The target is the preprotein translocase subunit SecB from Streptomycetaceae.

Target sequence: MAEASARKQLRRFGGVDELVDAAELLDVTFLEVSGRRLFDRPEERREEDDRTSLLAWLREADDGTGLEVRCRLELGNTQANFVVDAVAAFTVGEPFELEPTLQQEFIELIGVTILYPYLRESVHSTAVKLGVDTPMLSLRNPWAAARQVQHQRS

Starting minibinder sequence: GVFLMVLPLDSNYTLEEAIEMIEELGEEFGEEGEKQAKLFIKLLKEADEDDLQESLAKAQKAYVKEMEKEAEEEEQ

Structure prediction before any mutation:
């Protein structure tokens, strides 16, 4: 009985703008910042083997009032391999629920956007420490641009 | 709950490598993360496009639909 009443009091949002207006960024935490210089494998140091990946997850906090967006960047080039794994933590300050479409929009438009400069800085500082050329992530998040093309095809 | 989003990978990744990455990340979110990763991987394999990025995009769209259906069933 009490649980049913509490669920009826969950805040819902009509769109990502309303969620953004309600949410506050609390912290950015790194789970991994690493790099390894490719020292002894010359035959494997080719530009066509360069690769970058970014995975993201959204988790609702156990107390139902917060959100976490985690991004894991992996980058490999002819000189080094890098990993940056970071979490942006947000609070809404009250119990809420999100539709899956809104979760995806929040990740893409807010969470990744906030984390991307941290990922870029971490790769830069790690490359400096390793003594290798700094790989530069693109100015615009190219993964968000791909979403706009998919919108046209729905 | 846990919501997975796999952003585009560059062209040097194979399907097997993408699956491994998704599995590894899912494991860090416990049983719910593993469940979500398994669902996404199933949809990724069903997408069956020549280009991995097209398969990932198709799987992401299908994943959102599955999560929407689950949310609607819980509201009954």
């Amino acid at each position: 009985m009490a649980e049913a009443s509490a669920r009826k009091q969950l805040r819902r949002f009509g769109g990502v703008d309303e969620l953004v207006d309600a949410a506050e960024l609390l912290d950015v935490t790194f789970l991994e910042v690493s790099g390894r210089r490719l020292f002894d494998r010359p035959e494997e140091r080719r530009e066509e083997d360069d690769r970058t990946s970014l995975l993201a997850w959204l988790r609702e906090a156990d107390d139902g009032t917060g959100l976490e967006v985690r991004c894991r960047l992996e980058l490999g080039n002819t000189q080094a391999n890098f990993v940056v794994d970071a979490v942006a933590a947000f609070t809404v300050g009250e119990p809420f629920e999100l539709e899956p479409t809104l979760q995806q929009e929040f990740i893409e438009l807010i969470g990744v956007t906030i984390l991307y400069p941290y990922l870029r800085e971490s790769v830069h500082s790690t490359a400096v420490k390793l003594g290798v050329d700094t790989p530069m992530l693109s100015l615009r998040n190219p993964w968000a641009a791909a979403r706009q093309v998919q919108h046209q095809r729905s | 709950g846990v919501f997975l989003m796999v952003l585009p990978l560059d062209s040097n990744y194979t399907l097997e490598e993408a699956i491994e990455m998704i599995e590894e990340l899912g494991e860090e979110f416990g049983e719910e993360g593993e469940k979500q990763a398994k669902l996404f991987i199933k949809l990724l394999k069903e997408a069956d496009e020549d280009d991995l990025q097209e398969s990932l995009a198709k799987a992401q769209k299908a994943y959102v639909k599955e999560m929407e259906k689950e949310a609607e069933e819980e509201e009954q």

All structures and binding effects here are computed rather than measured.

The first mutant carries D10→Y, E17→D and L25→I. The binder's D10 hydrogen-bonds to target T52, E17 pairs with target R51, and L25 rests on target L55 and W57. The edits yield a binder predicted to grip about as firmly as the parent sequence, the best design so far, which is replaced only when a mutant improves on it. D17 and I25 keep the old contacts, and binder S11 takes over the backbone bond to T52, which may compensate for Y10 losing it.

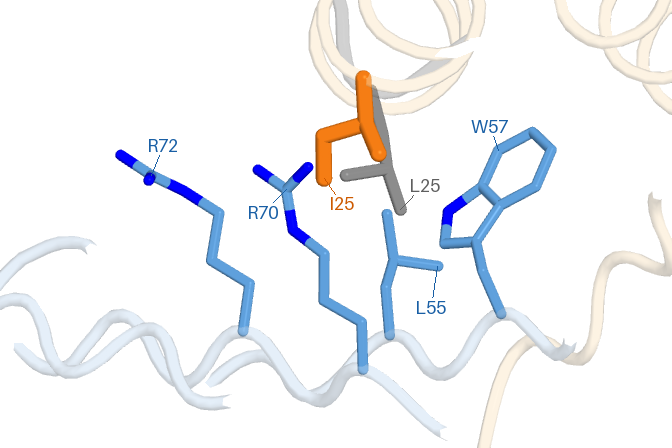
L25→I near target L55, W57, R70 and R72, with the old side chain gray, the new one orange and target residues blue. Each close-up shows one of several predicted models, with close polar atoms joined by dashes; the description keeps to bonds found in a majority of the models.

Next come P8→F, E17→Q and I22→E. P8 grazes target A146, E17 forms a salt bridge with target R51, and I22 skims target L55 and W57. Predicted outcome: essentially unchanged affinity. F8 gains a backbone hydrogen bond to target L54, while Q17 gives up the salt bridge. These effects may be small, or may cancel.

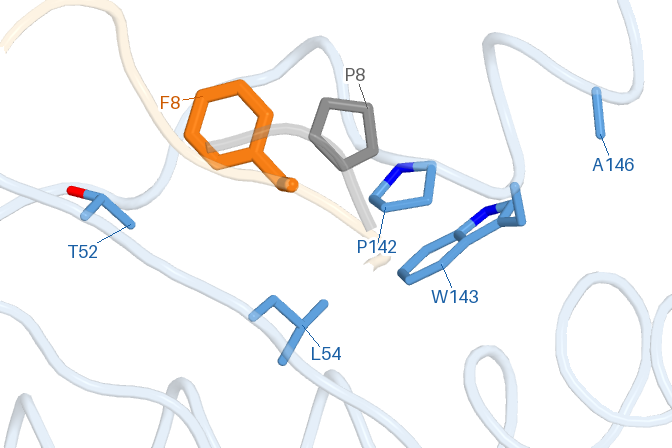
P8→F beside target T52, L54 and W143.

V2→Y, L7→I and E68→Q alter residues touching target W57, target L54 and W143, and target P100 and T101, respectively. The model says the interface stays about as strong. Y2 shifts to target R59, and Q68 loses the T101 hydrogen bond. I7 retains its backbone bond to L54 and adds target V112, suggesting that either aliphatic side chain fits here.

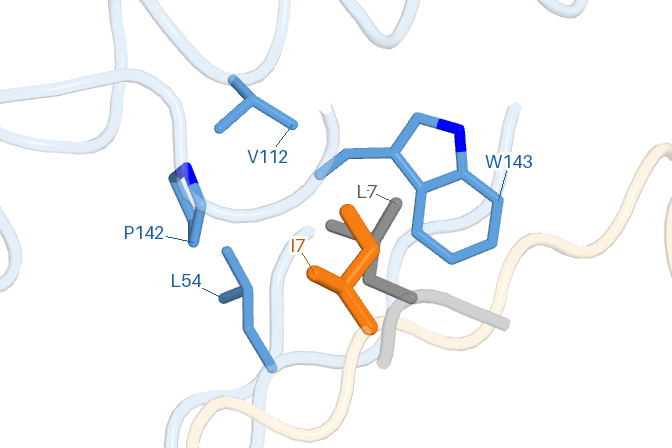
L7→I among target L54, V112, P142 and W143.

Now consider G1→R, L25→M and F29→N. G1 bonds to the backbone of target E60, L25 lies on target L55 and W57, and F29 covers target W57, R59 and R70. After these edits, predicted affinity is higher, and all three enter the parent sequence. R1 adds a salt bridge to E60 and a hydrogen bond to the backbone of target L98. Flexible M25 reaches target R70 and R72, while N29 keeps only W57. The added contacts plausibly outweigh those lost, though no edit can be credited alone.

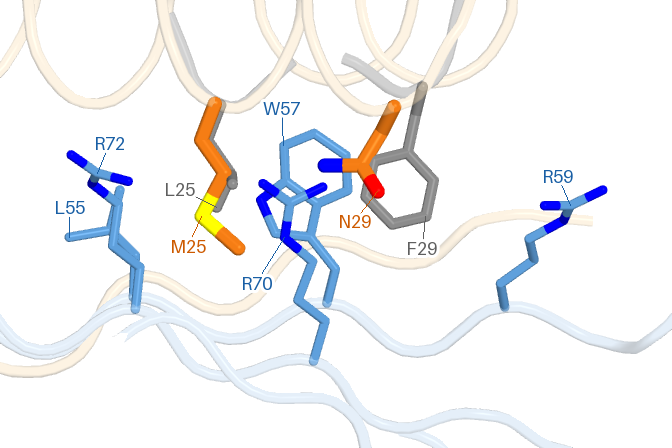
L25→M and F29→N over target L55, W57, R59, R70 and R72.

R1→G, Y13→K and N29→Q replace side chains contacting target E60, R51 through S53, and W57, respectively. Should they be made, recognition of the target is expected to deteriorate. G1 keeps only its backbone bond, Q29 stays on W57, and K13 trades much of the tyrosine's contact for a salt bridge with target E74. That new charge pair apparently cannot cover the losses.

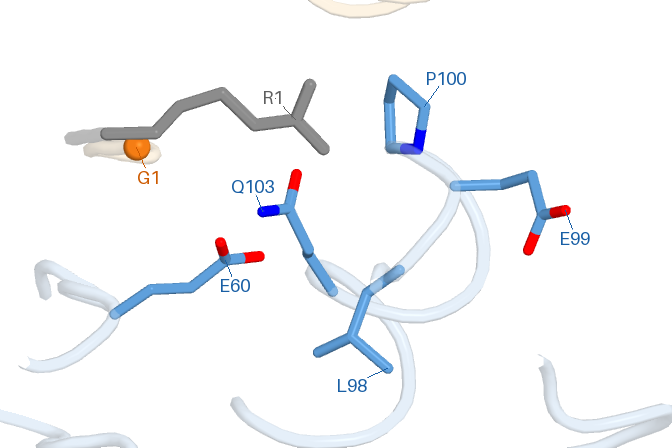
R1→G near target E60 and L98.

V2→I, F3→N and V6→L all fall in the binder's strand. V2 touches target W57 and R59, and V6 brushes target L54. F3 bonds to the backbone of target L58 and nestles against target P100, Q103, Q104 and I107. Computationally, this mutant binds far more weakly. N3 makes only glancing contact, binder M5 and L7 lose their backbone bonds, and L6 takes over the one to target A56. Removing the hydrophobic ring may let the strand slip out of register.

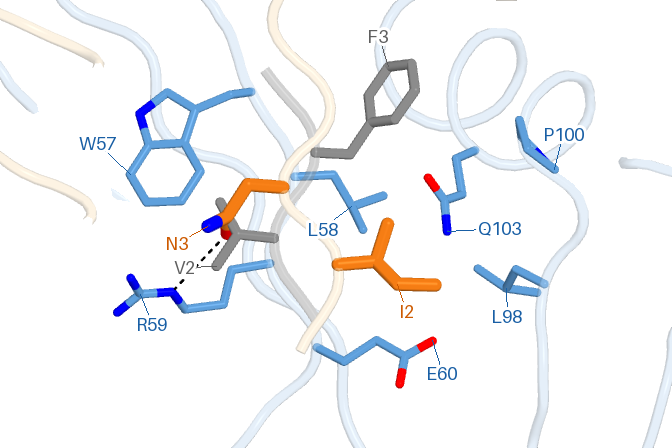
F3→N and V2→I beside target W57, L58, R59 and P100.

R1→L, F3→W and M25→L change the partner of target E60, the ring against target P100 through I107, and the side chain reaching target R70 and R72. They yield a binder predicted to grip far less firmly. L1 loses its bonds to E60, W3 stays in place but loses target Q104, and L25 no longer reaches the arginines. Both the loosened strand end and the bulkier ring could contribute.

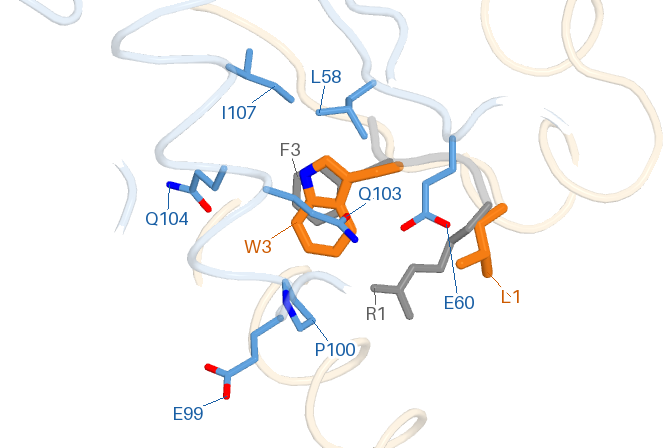
F3→W and R1→L near target L58, E60, Q104 and I107.

Take M25→G, G33→L and E68→Y. M25 covers target L55 and W57, G33 just brushes W57, and E68 meets target P100 and T101. Predicted outcome: loss of affinity. L33 now touches W57 and Y68 adds target E99, but G25 has almost no contact, and binder E28 loses its salt bridge to target R70. Glycine probably costs both packing and helix stability.

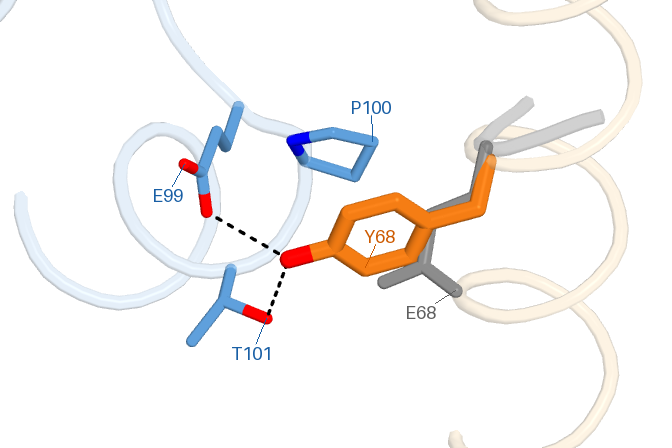
E68→Y beside target E99, P100 and T101.

Another mutant combines F3→P, M5→P and A18→V. F3 and M5 pair with the backbones of target L58 and A56, whereas A18 makes no lasting contact. The model says the interface is greatly weakened. Both backbone bonds vanish, as does the one from binder R1 to target E60. Proline has no amide hydrogen to donate and restricts the backbone, so it likely disrupts strand pairing.

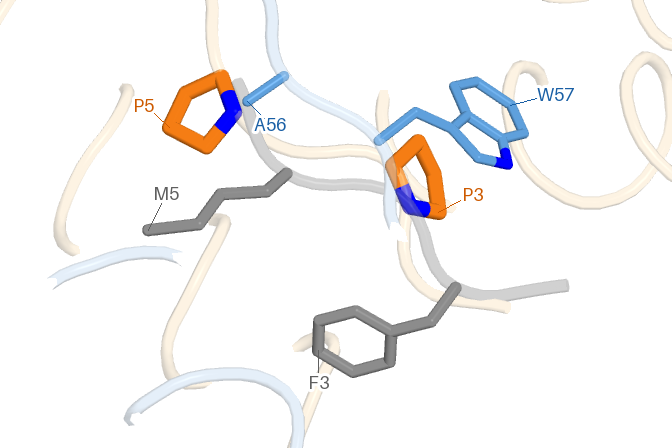
F3→P and M5→P near target A56 and W57, with the old binder overlaid on the new pose.

With N12→F, M21→N and I22→W, the edits move to the binder's loop and first helix. N12 hydrogen-bonds to the backbone of target E48, D49 and D50, M21 rests on target S53 and L55, and I22 grazes L55. Afterward, computed affinity is much lower. F12 cannot make those bonds, N21 keeps only L55, and W22 adds nothing. Binder D10 also loses its backbone pairing with target T52, suggesting that the loop has come loose.

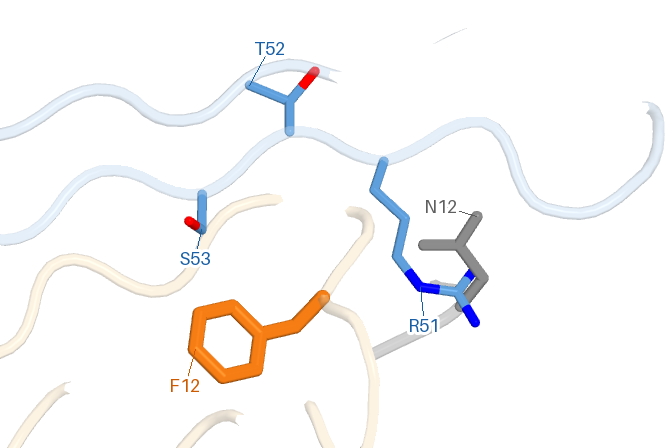
N12→F near target R51, T52 and S53, with the old binder overlaid on the new pose.

R1→S, F3→Y and M25→A affect contacts with target E60, the target helix around Q104, and target L55 and W57. Should they be made, recognition is predicted to deteriorate. Y3 preserves the ring's contacts and adds a hydrogen bond to Q104. The likelier cost lies in the shortened side chains, since S1 lacks the salt bridge and A25 reaches only W57.

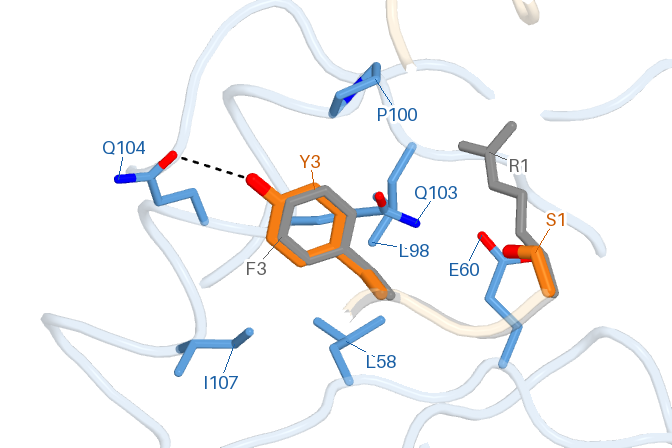
F3→Y and R1→S beside target E60, P100, Q104 and I107.

In F3→M, N12→K and Y13→H, the outgoing residues touch target P100 through I107, E48 through R51, and R51 through S53, respectively. The calculation predicts weaker binding. M3 loses target Q104, K12 lacks asparagine's hydrogen bonds, and H13 lets go of S53. Several modest losses may add up.

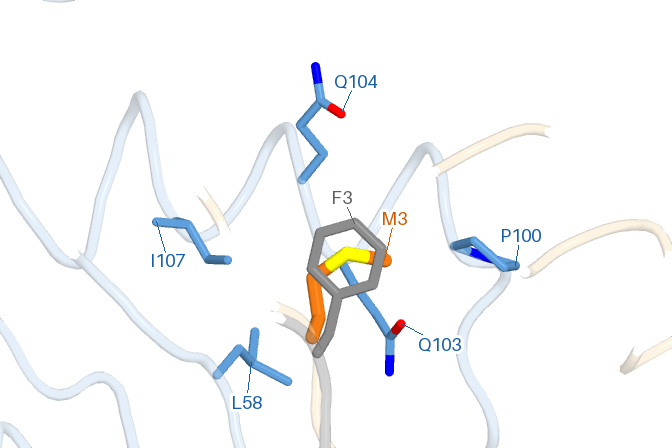
F3→M against target L58, P100, Q103, Q104 and I107.

Next are L4→P, M25→L and E75→Y. L4 and M25 both touch target W57, and E75 pairs with target R12. The edits yield a binder predicted to hold the target far less firmly. It cannot be placed reliably, so contacts offer no explanation, but a proline within the pairing strand is a reasonable suspect.

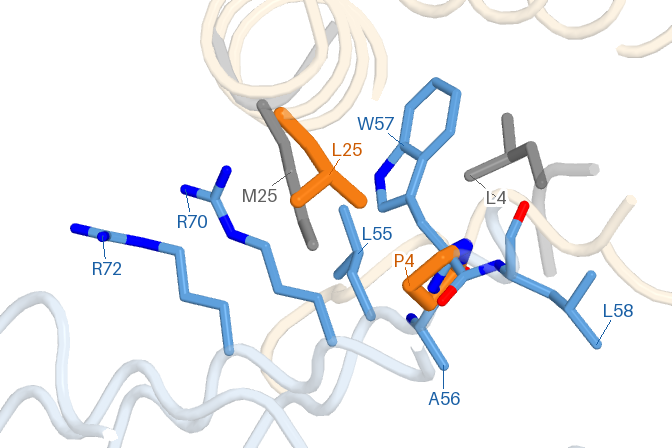
M25→L and L4→P near target L55 and W57, with the mutant overlaid on the parent's pose.

R1→M, F3→E and N29→E change the charges facing target E60, P100 through I107, and W57, respectively. Predicted outcome: a large loss of affinity. E29 gains salt bridges with target R59 and R70, but M1 loses the one with E60, and E3 retains only its backbone bond. A carboxylate is probably a poor substitute for a ring against proline and isoleucine.

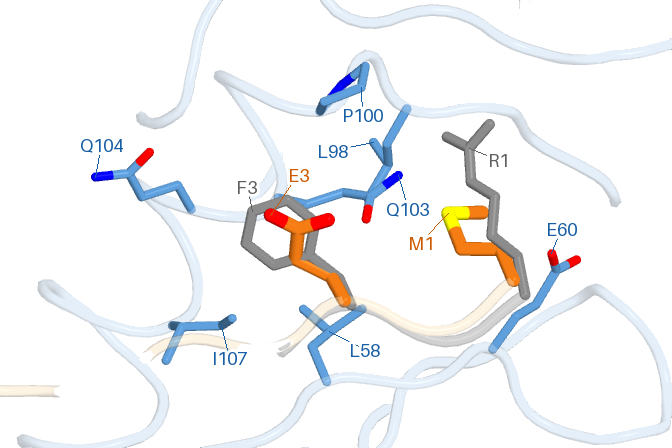
F3→E and R1→M near target E60, P100 and I107.

Consider F3→N, L9→K and N29→A. F3 lies against the target helix bearing I107, L9 touches target S53, and N29 touches target W57. The model says the interface is much weaker, and finds no dependable arrangement to inspect. Both mutants containing N3 fare badly, which points toward that edit without isolating it.

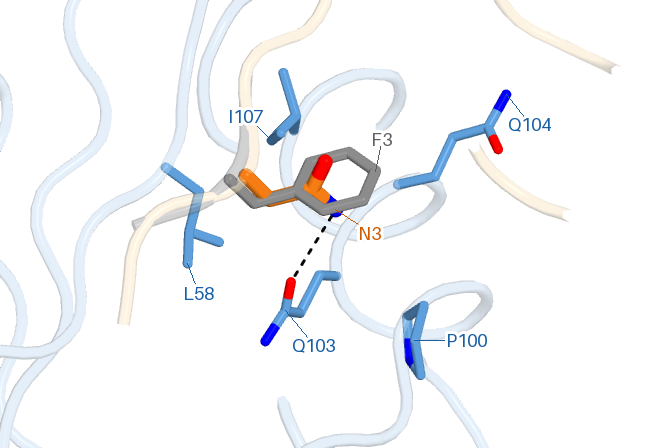
F3→N beside target L58, P100, Q103, Q104 and I107.

V2→I, P8→A and S11→H come next. V2 touches target W57 and R59, P8 leans on target W143, and S11 has no stable partner. After these edits, modelled affinity is higher, and all three join the parent sequence. A8 gains a backbone bond to target L54 and touches target P142, whereas I2 keeps only R59 and H11 remains unengaged. Binder M25 loses target R70 and R72. Replacing proline frees an amide and plausibly extends strand pairing, but F8 makes the same bond in an earlier mutant with no net gain, so side-chain size or the accompanying edits may matter too.

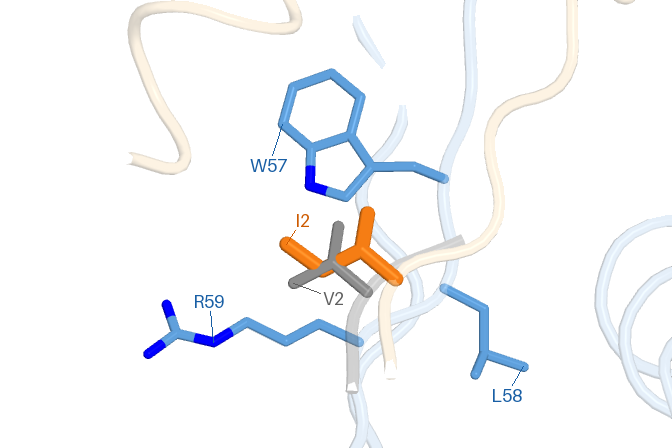
V2→I beside target W57, L58 and R59.

Now take M5→P, V6→L and E28→D. M5 bonds to the backbone of target A56 and contacts target Q104, I107 and E108, V6 touches target L55, and E28 pairs with target R70. With these edits, recognition is expected to deteriorate. D28 keeps its salt bridge, but P5 nearly disengages, and L6 takes over A56, I107 and E108. The strand seems to shift in a way that only partly replaces methionine.

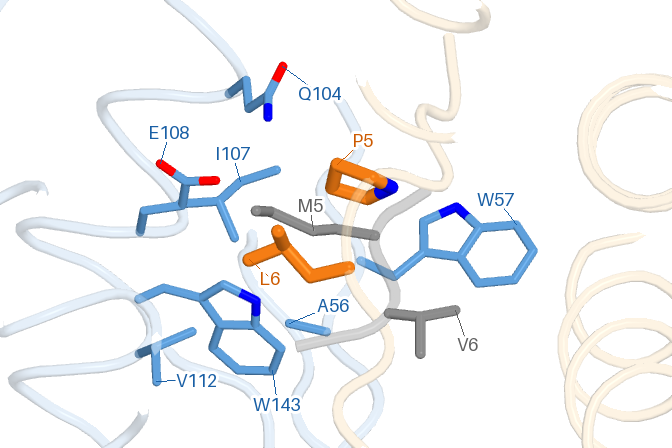
V6→L and M5→P near target A56, I107, E108 and W143.

L4→F, N12→Y and M67→L replace residues contacting target W57, the backbone of target E48 through D50, and target P100. Binding is computed to weaken. F4 and L67 preserve their contacts, while Y12 exchanges the bonds to the target backbone for packing and a hydrogen bond to target D49. As with the other replacements at this position, asparagine's compact amide appears hard to match.

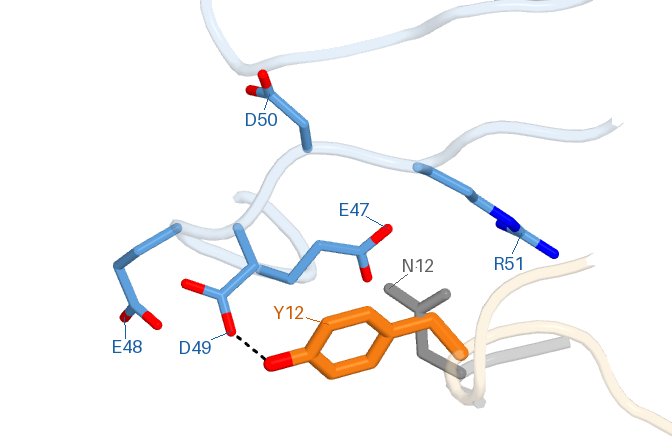
N12→Y beside target E47 through R51.

L7→F, M25→F and E68→Q introduce two rings and remove a charge. L7 bonds to the backbone of target L54 and fits among target A56, V112 and W143. M25 covers target L55 and W57, and E68 hydrogen-bonds to target T101. The edits yield a binder predicted to grip less firmly. F25 broadens its contacts and Q68 loses its hydrogen bond, as it does in an earlier neutral mutant. F7 gives up its backbone bond and touches only L55, suggesting that the ring is too bulky for leucine's site.

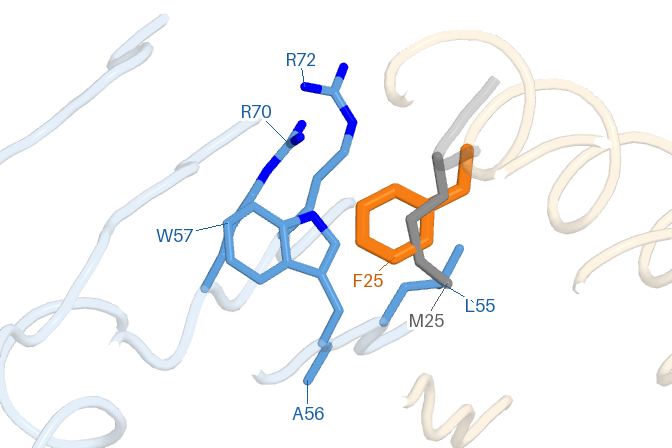
M25→F over target L55, A56, W57, R70 and R72.

The best design overall carries G1→R, V2→I, P8→A, S11→H, L25→M and F29→N, and is predicted to bind far better than the starting minibinder.

Final sequence: RIFLMVLALDHNYTLEEAIEMIEEMGEENGEEGEKQAKLFIKLLKEADEDDLQESLAKAQKAYVKEMEKEAEEEEQ

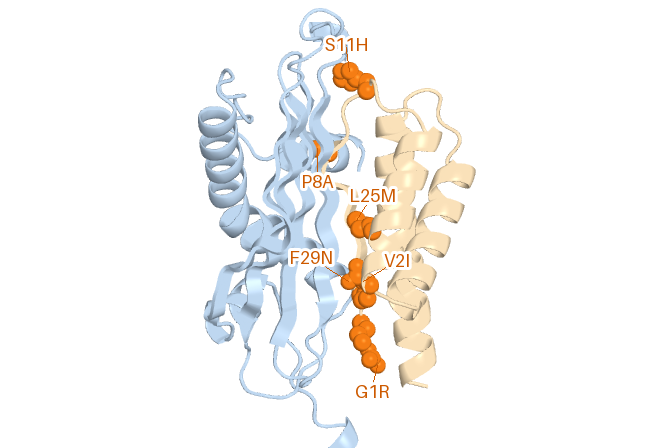
The final complex, with the target pale blue, the binder pale orange and side chains that differ from the start as orange spheres.

Above all, the predictions favor an unbroken binder strand pairing with target L54 through E60, using the backbone at binder positions 1, 3, 5, 7 and 8. Its hydrophobic side chains appear to fix the register: phenylalanine at 3 and methionine at 5 against the target helix around I107, and leucine or isoleucine at 7 near target V112 and W143. Alanine at 8 and arginine at 1 each belong to an improving set of edits, although the arginine's salt bridge does not persist in the final model.

Beyond the strand, the predictions favor asparagine at binder position 12 for bonding to the target backbone, tyrosine at 13 against target R51 through S53, and medium-sized hydrophobic residues at 21 and 25 over target L55 and W57. They argue against proline at binder positions 3 to 5, small polar or charged residues at 3, rings at 7 or 12, and very small residues at 25, though each warning rests on combined edits. New salt bridges elsewhere are not predicted to make up for losing these central contacts.